Nanobody mutations at a helical surface of a DUF2383 protein

The site on this DUF2383 domain-containing protein from Gammaproteobacteria posed a problem of mixed chemistry. Its helices placed alanines, methionines and leucines beside charged side chains, so a binder had to cover nonpolar surface without stranding polar groups away from water.

Target sequence: MSTVQSGHAIRELNQIIGIARDGHDIYARAVADDGTQDPQLNALMMRMAAAKMQVIDGVTRLVRDAGGQPARHRTLAGSLRGGFGRLGTVLGDAGIQYASESQAAEARLVRALEVAARDGALTAHARRTLNGMLLETRLGWDDMRQEVDDLRGRDA

Starting nanobody (VHH): QVQLVESGGGLVQAGGSLRLSCAASGLTFSDYLLGWFRQAPGKEREFVAAIFTGGDTLYADSVKGRFTISRDNSKNTQYLQMNSLKPEDTAVYYCAAVPSSFSSRSAGKAYWGQGTQVTVSS

All structures and binding changes were computed rather than measured, and reflect a model's assessment of each interface. Residues are numbered sequentially along each chain, not by an antibody scheme. Every mutation was made in the binder, on the best design so far, called the baseline.

L58S was predicted to impair engagement severely. In CDR2, L58 had rested against target A28 and V31, and the variant could not be placed reliably on the target. Serine was probably too small and polar to cover this patch.

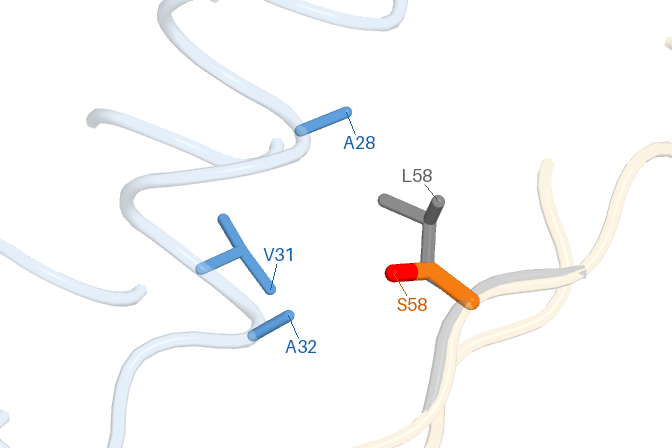
L58S overlaid on the baseline pose near target A28, V31 and A32, with the old side chain gray, the new one orange and target residues blue. These views use one predicted model apiece and draw its polar contacts as dashes; the discussion ignores those that don't recur across predictions.

With S103T, predicted engagement persisted almost unchanged. In CDR3, S103 had touched target L135 and hydrogen-bonded to E136 through both backbone and side chain. Threonine contacted both residues and kept the side-chain bond, though not the backbone one, while binder D61 gained a salt bridge to target R29. The shared hydroxyl may explain the tolerance. The baseline kept serine.

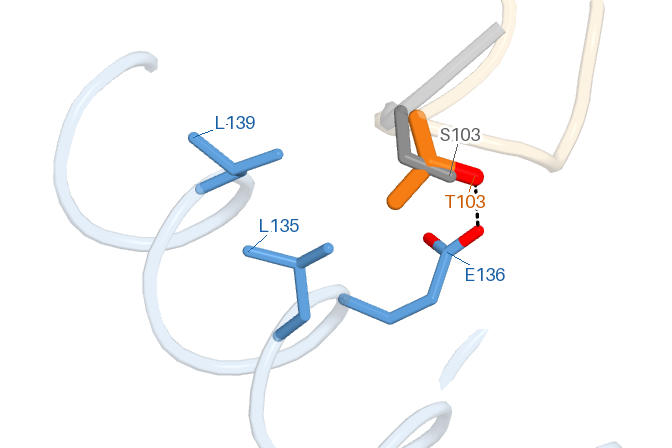
S103T with target L135, E136 and L139.

The L33E variant was expected to associate less readily than the baseline. L33 in CDR1 had lain against target R47 and A50. Glutamate retained only A50 and formed no salt bridge with the arginine, suggesting that nonpolar contact served better here than an opposite charge. A new contact between binder V98 and target A43 did not compensate.

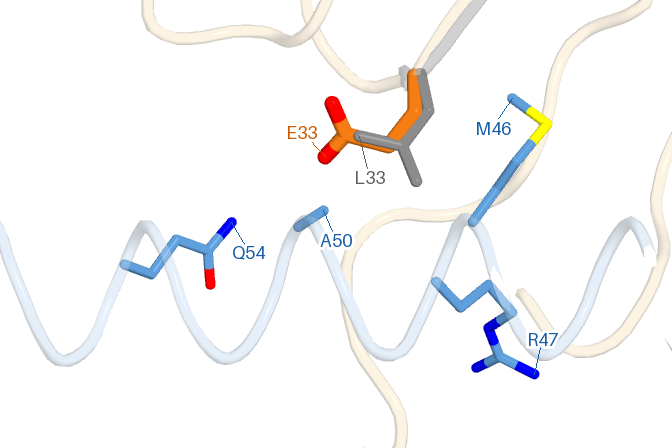
L33E with target M46, R47, A50 and Q54.

S103N greatly reduced modelled binding. The nanobody adopted a different pose, in which asparagine had no consistent partner in place of target L135 and E136. Unlike threonine, the longer amide apparently could not stand in for serine's hydroxyl.

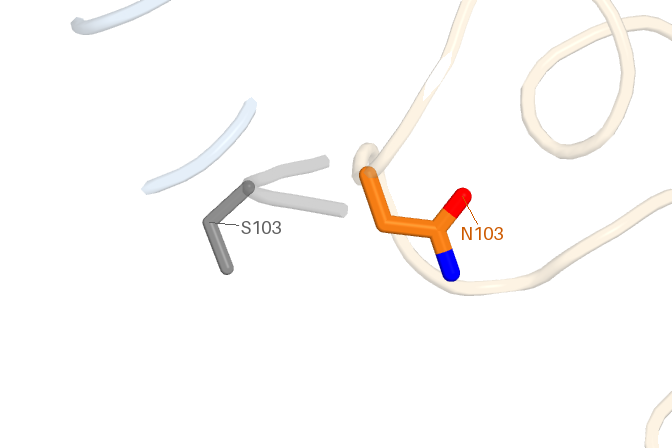
S103N, with the baseline binder overlaid on the variant's pose and no target residue near enough to draw.

L34I made the predicted complex less stable. This CDR1 leucine had only grazed target M46, and isoleucine made no lasting contact. Target R29 gained a salt bridge with binder D61 but also lay near the like charge of binder K64. These small changes did not clearly explain the loss.

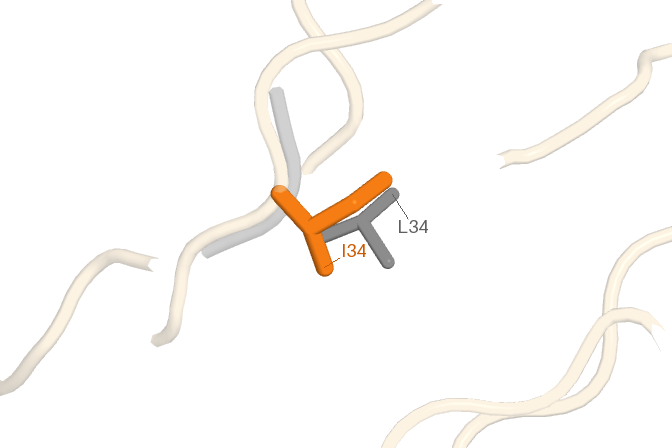
L34I, with no target residue near enough to draw.

A50I impaired computed engagement. Binder A50 in CDR2 had scarcely reached target M46, whereas isoleucine packed against it. However, binder L33 lost target R47, binder F47 lost target M46, and binder D61 lost its backbone hydrogen bond to target A32. The added bulk seemed to buy one contact at the expense of others.

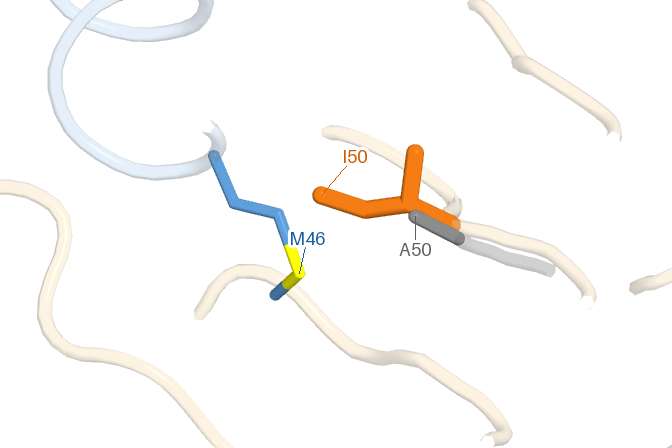
Binder A50I with target M46.

With F52R+G108R, predicted engagement waned sharply. F52 in CDR2 had covered target A49, A50 and M53; arginine gave up A49 and formed a salt bridge with target D57. In CDR3, R108 paired with target D143, where glycine had merely brushed target R47. Binder E44 also reached target Q37, but binder D56 sat near the like-charged D57, and the backbone bond to target A32 disappeared. New salt bridges thus did not ensure a gain, although neither mutation could be blamed individually.

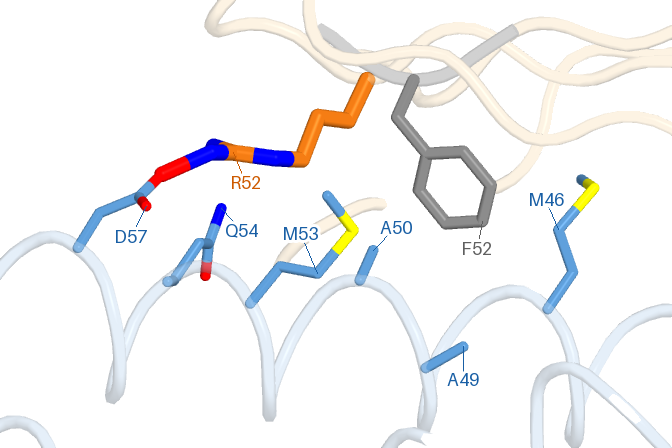
F52R with target M46, A49, A50, M53, Q54 and D57.

The P99W+F102R variant was predicted to associate far less readily, and no dependable pose emerged. In CDR3, the P99 backbone had hydrogen-bonded to target R47. F102 had nestled among target L44, R47, M48, L139, G140 and D143, with a backbone bond to E136. Burying a positive charge beside R47 was plausibly costly, as was replacing a loop-stiffening proline, but the effects were not separated.

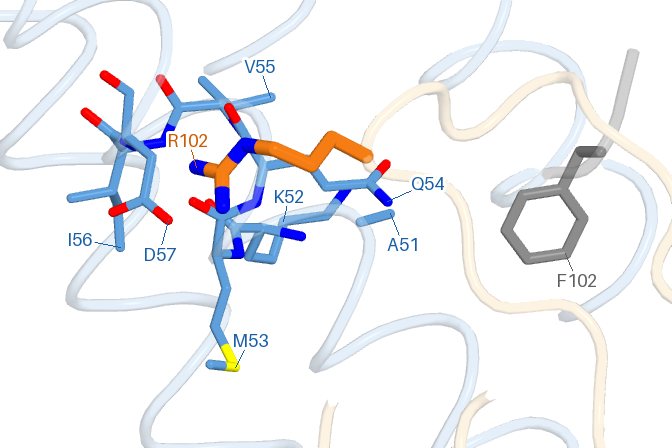
F102R overlaid on the baseline pose, with target A51 through D57.

S101T did essentially nothing to modelled binding and was not retained. This CDR3 position kept its backbone hydrogen bond to target R47 but lost its side-chain bond to target E136, while binder D61 again paired with target R29. The side-chain bond therefore appeared dispensable, or at least replaceable.

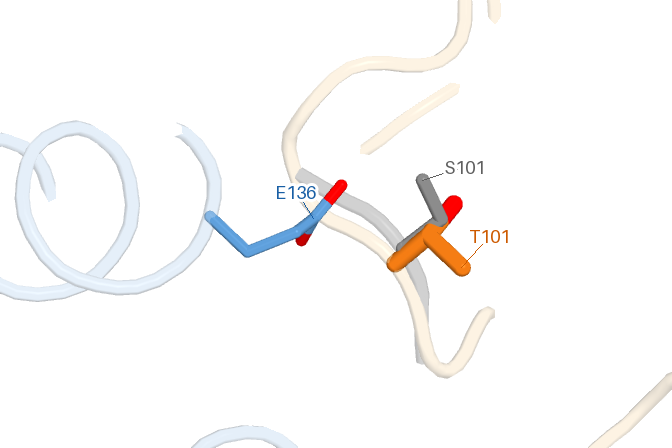
S101T with target E136.

F52D left the predicted complex far less stable. The ring's contacts with target A49, A50 and M53 gave way to an uncertain pose. A short carboxylate presumably could not cover these nonpolar residues, and would be costly to remove from water.

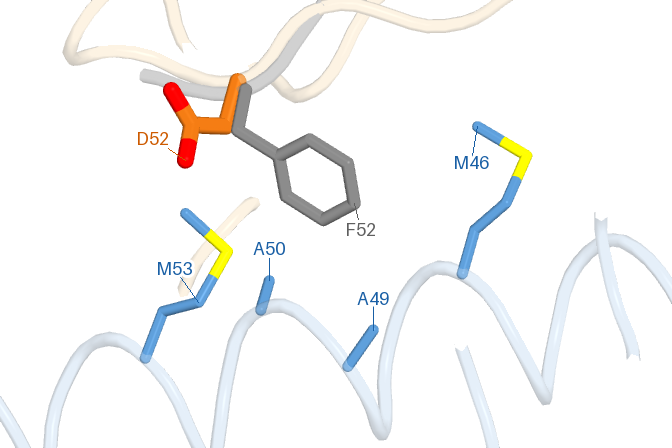
F52D overlaid on the baseline pose near target M46, A49, A50 and M53.

L33R was expected to impair engagement greatly. Leucine had packed against target R47 and A50, but the arginine variant had no reliable placement. The losses with both charges suggested a nonpolar preference here, and repulsion from R47 may have made arginine worse than glutamate.

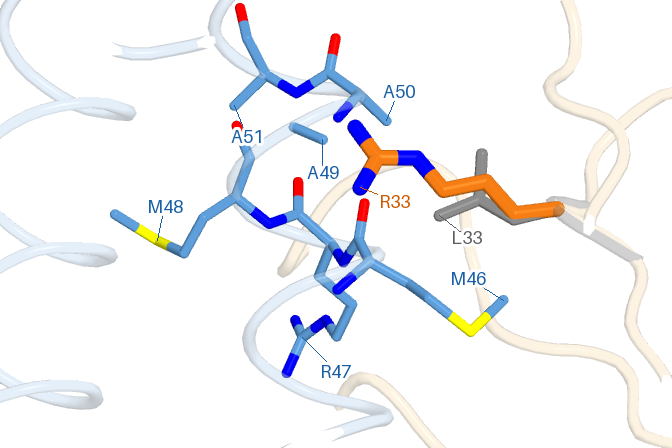
L33R overlaid on the baseline pose, with target M46 through A51.

With A110V, predicted engagement intensified, and this variant replaced the starting design as the baseline. The CDR3 alanine had made no consistent contact, whereas valine lightly touched target A43. The salt bridge from binder D61 to target R29 also appeared, but it had accompanied neutral and unfavorable variants too. Valine may have filled a little space or steadied the loop; the contacts alone did not settle the cause.

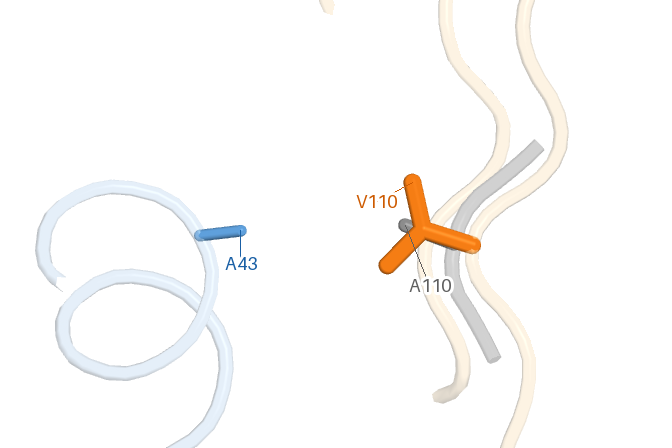
A110V with target A43.

The L58E variant was modelled as associating far less readily than this new baseline. Leucine had contacted target A28, and glutamate yielded no trustworthy pose. Together with L58S, this suggested that the position needed hydrophobic character rather than length alone.

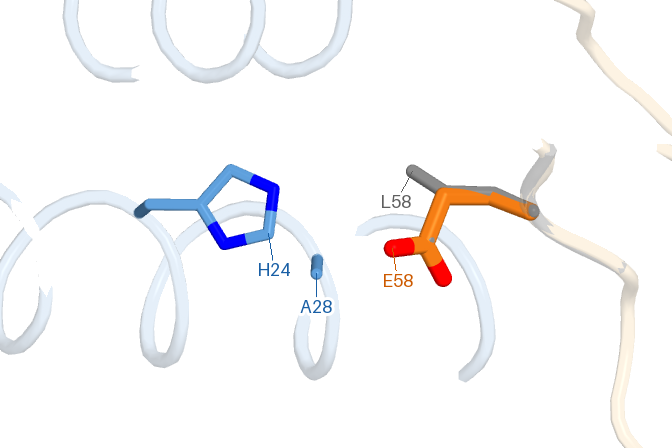
L58E overlaid on the baseline pose near target H24 and A28.

P99D sharply reduced predicted binding and left the pose unresolved. Proline had bonded to target R47 through its backbone, which aspartate could in principle also do. The loss may therefore have reflected altered CDR3 shape or a poorly accommodated charge.

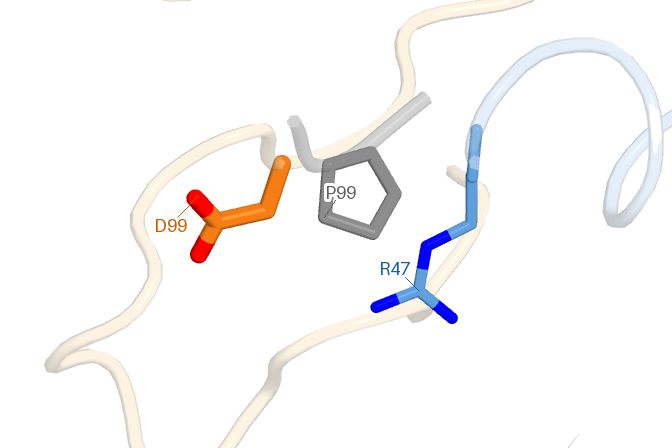
P99D overlaid on the baseline pose near target R47.

L33Y+F102L made the computed complex much less stable. In the baseline, L33 had contacted target M46, R47 and A50, while F102 lay between the helices bearing target M48 and L139. The variant moved to another pose: Y33 hydrogen-bonded to target E114 and touched L134, while L102 met target E106, A107 and W141 and made a backbone bond to Q103. Either size change could have spoiled the original fit.

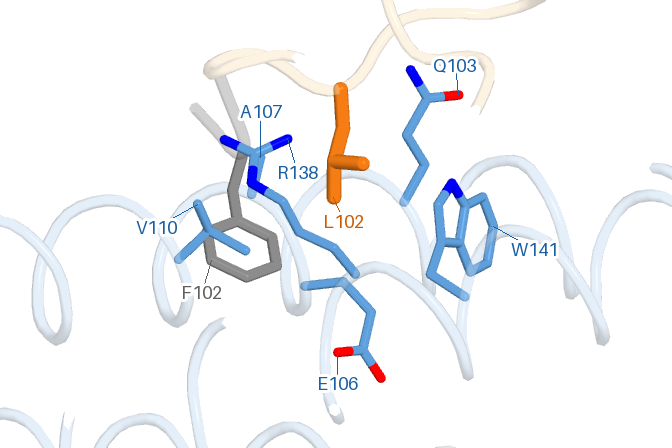
F102L with target Q103, E106, A107, V110, R138 and W141, the baseline binder overlaid on the variant's pose.

L33I+K109R enhanced predicted engagement, and both mutations were carried forward. Isoleucine preserved leucine's contacts with target M46, R47 and A50, consistent with a nonpolar preference. Neither lysine nor arginine at CDR3 position 109 held a steady contact. Binder S100 gained a backbone hydrogen bond to target Q54, hinting at a subtle loop adjustment, but the benefit could not be assigned to either mutation.

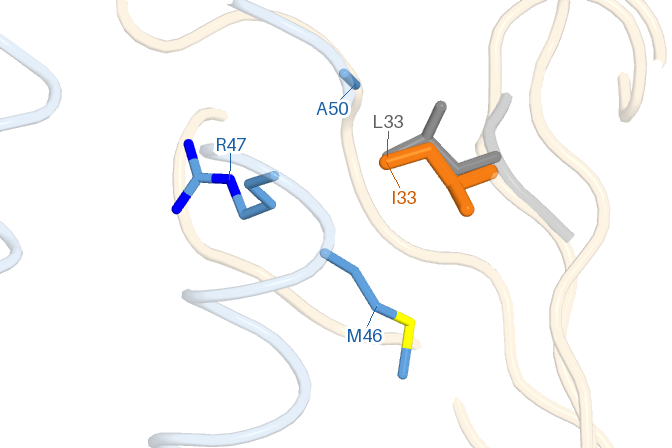
L33I with target M46, R47 and A50.

The best design overall was L33I+K109R+A110V. It had a confidently modelled interface and was predicted to bind far better than the starting nanobody.

Final sequence: QVQLVESGGGLVQAGGSLRLSCAASGLTFSDYILGWFRQAPGKEREFVAAIFTGGDTLYADSVKGRFTISRDNSKNTQYLQMNSLKPEDTAVYYCAAVPSSFSSRSAGRVYWGQGTQVTVSS

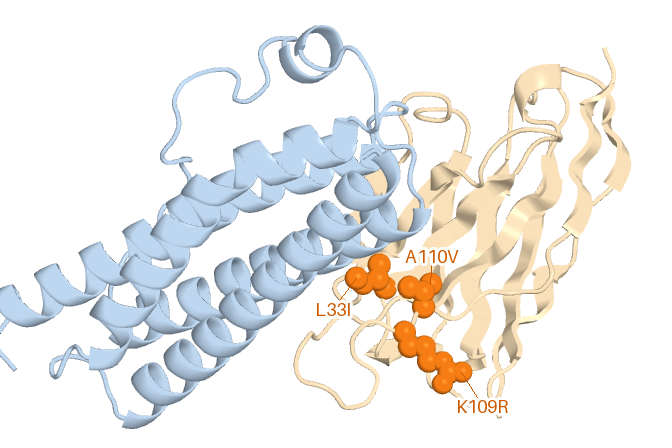
The final complex, with the target pale blue, the binder pale orange and the side chains changed by L33I+K109R+A110V as orange spheres.

Overall, the predictions favored nonpolar coverage of the target helix around M46, A50 and M53, supplied by binder I33, F52 and V98 and by framework F37 and F47. Position 33 did best with a branched aliphatic side chain, position 52 with its aromatic ring, and position 58 with leucine against target A28 and V31. In CDR3, the favored design kept P99, seated F102 between the target helices, and offered hydrogen bonds, many through the backbone, to target R47, Q54 and E136. Serine or threonine suited binder positions 101 and 103, and valine was preferred to alanine at 110.

The predictions disfavored either charge at binder position 33, acidic residues at 52, 58 and 99, serine at 58, asparagine at 103, and isoleucine at 34 or 50. Double mutations that removed F52 or F102 also fared poorly, even where salt bridges formed. The predicted gains came from conservative changes that left the hydrophobic contacts and the CDR3 backbone bonds in place.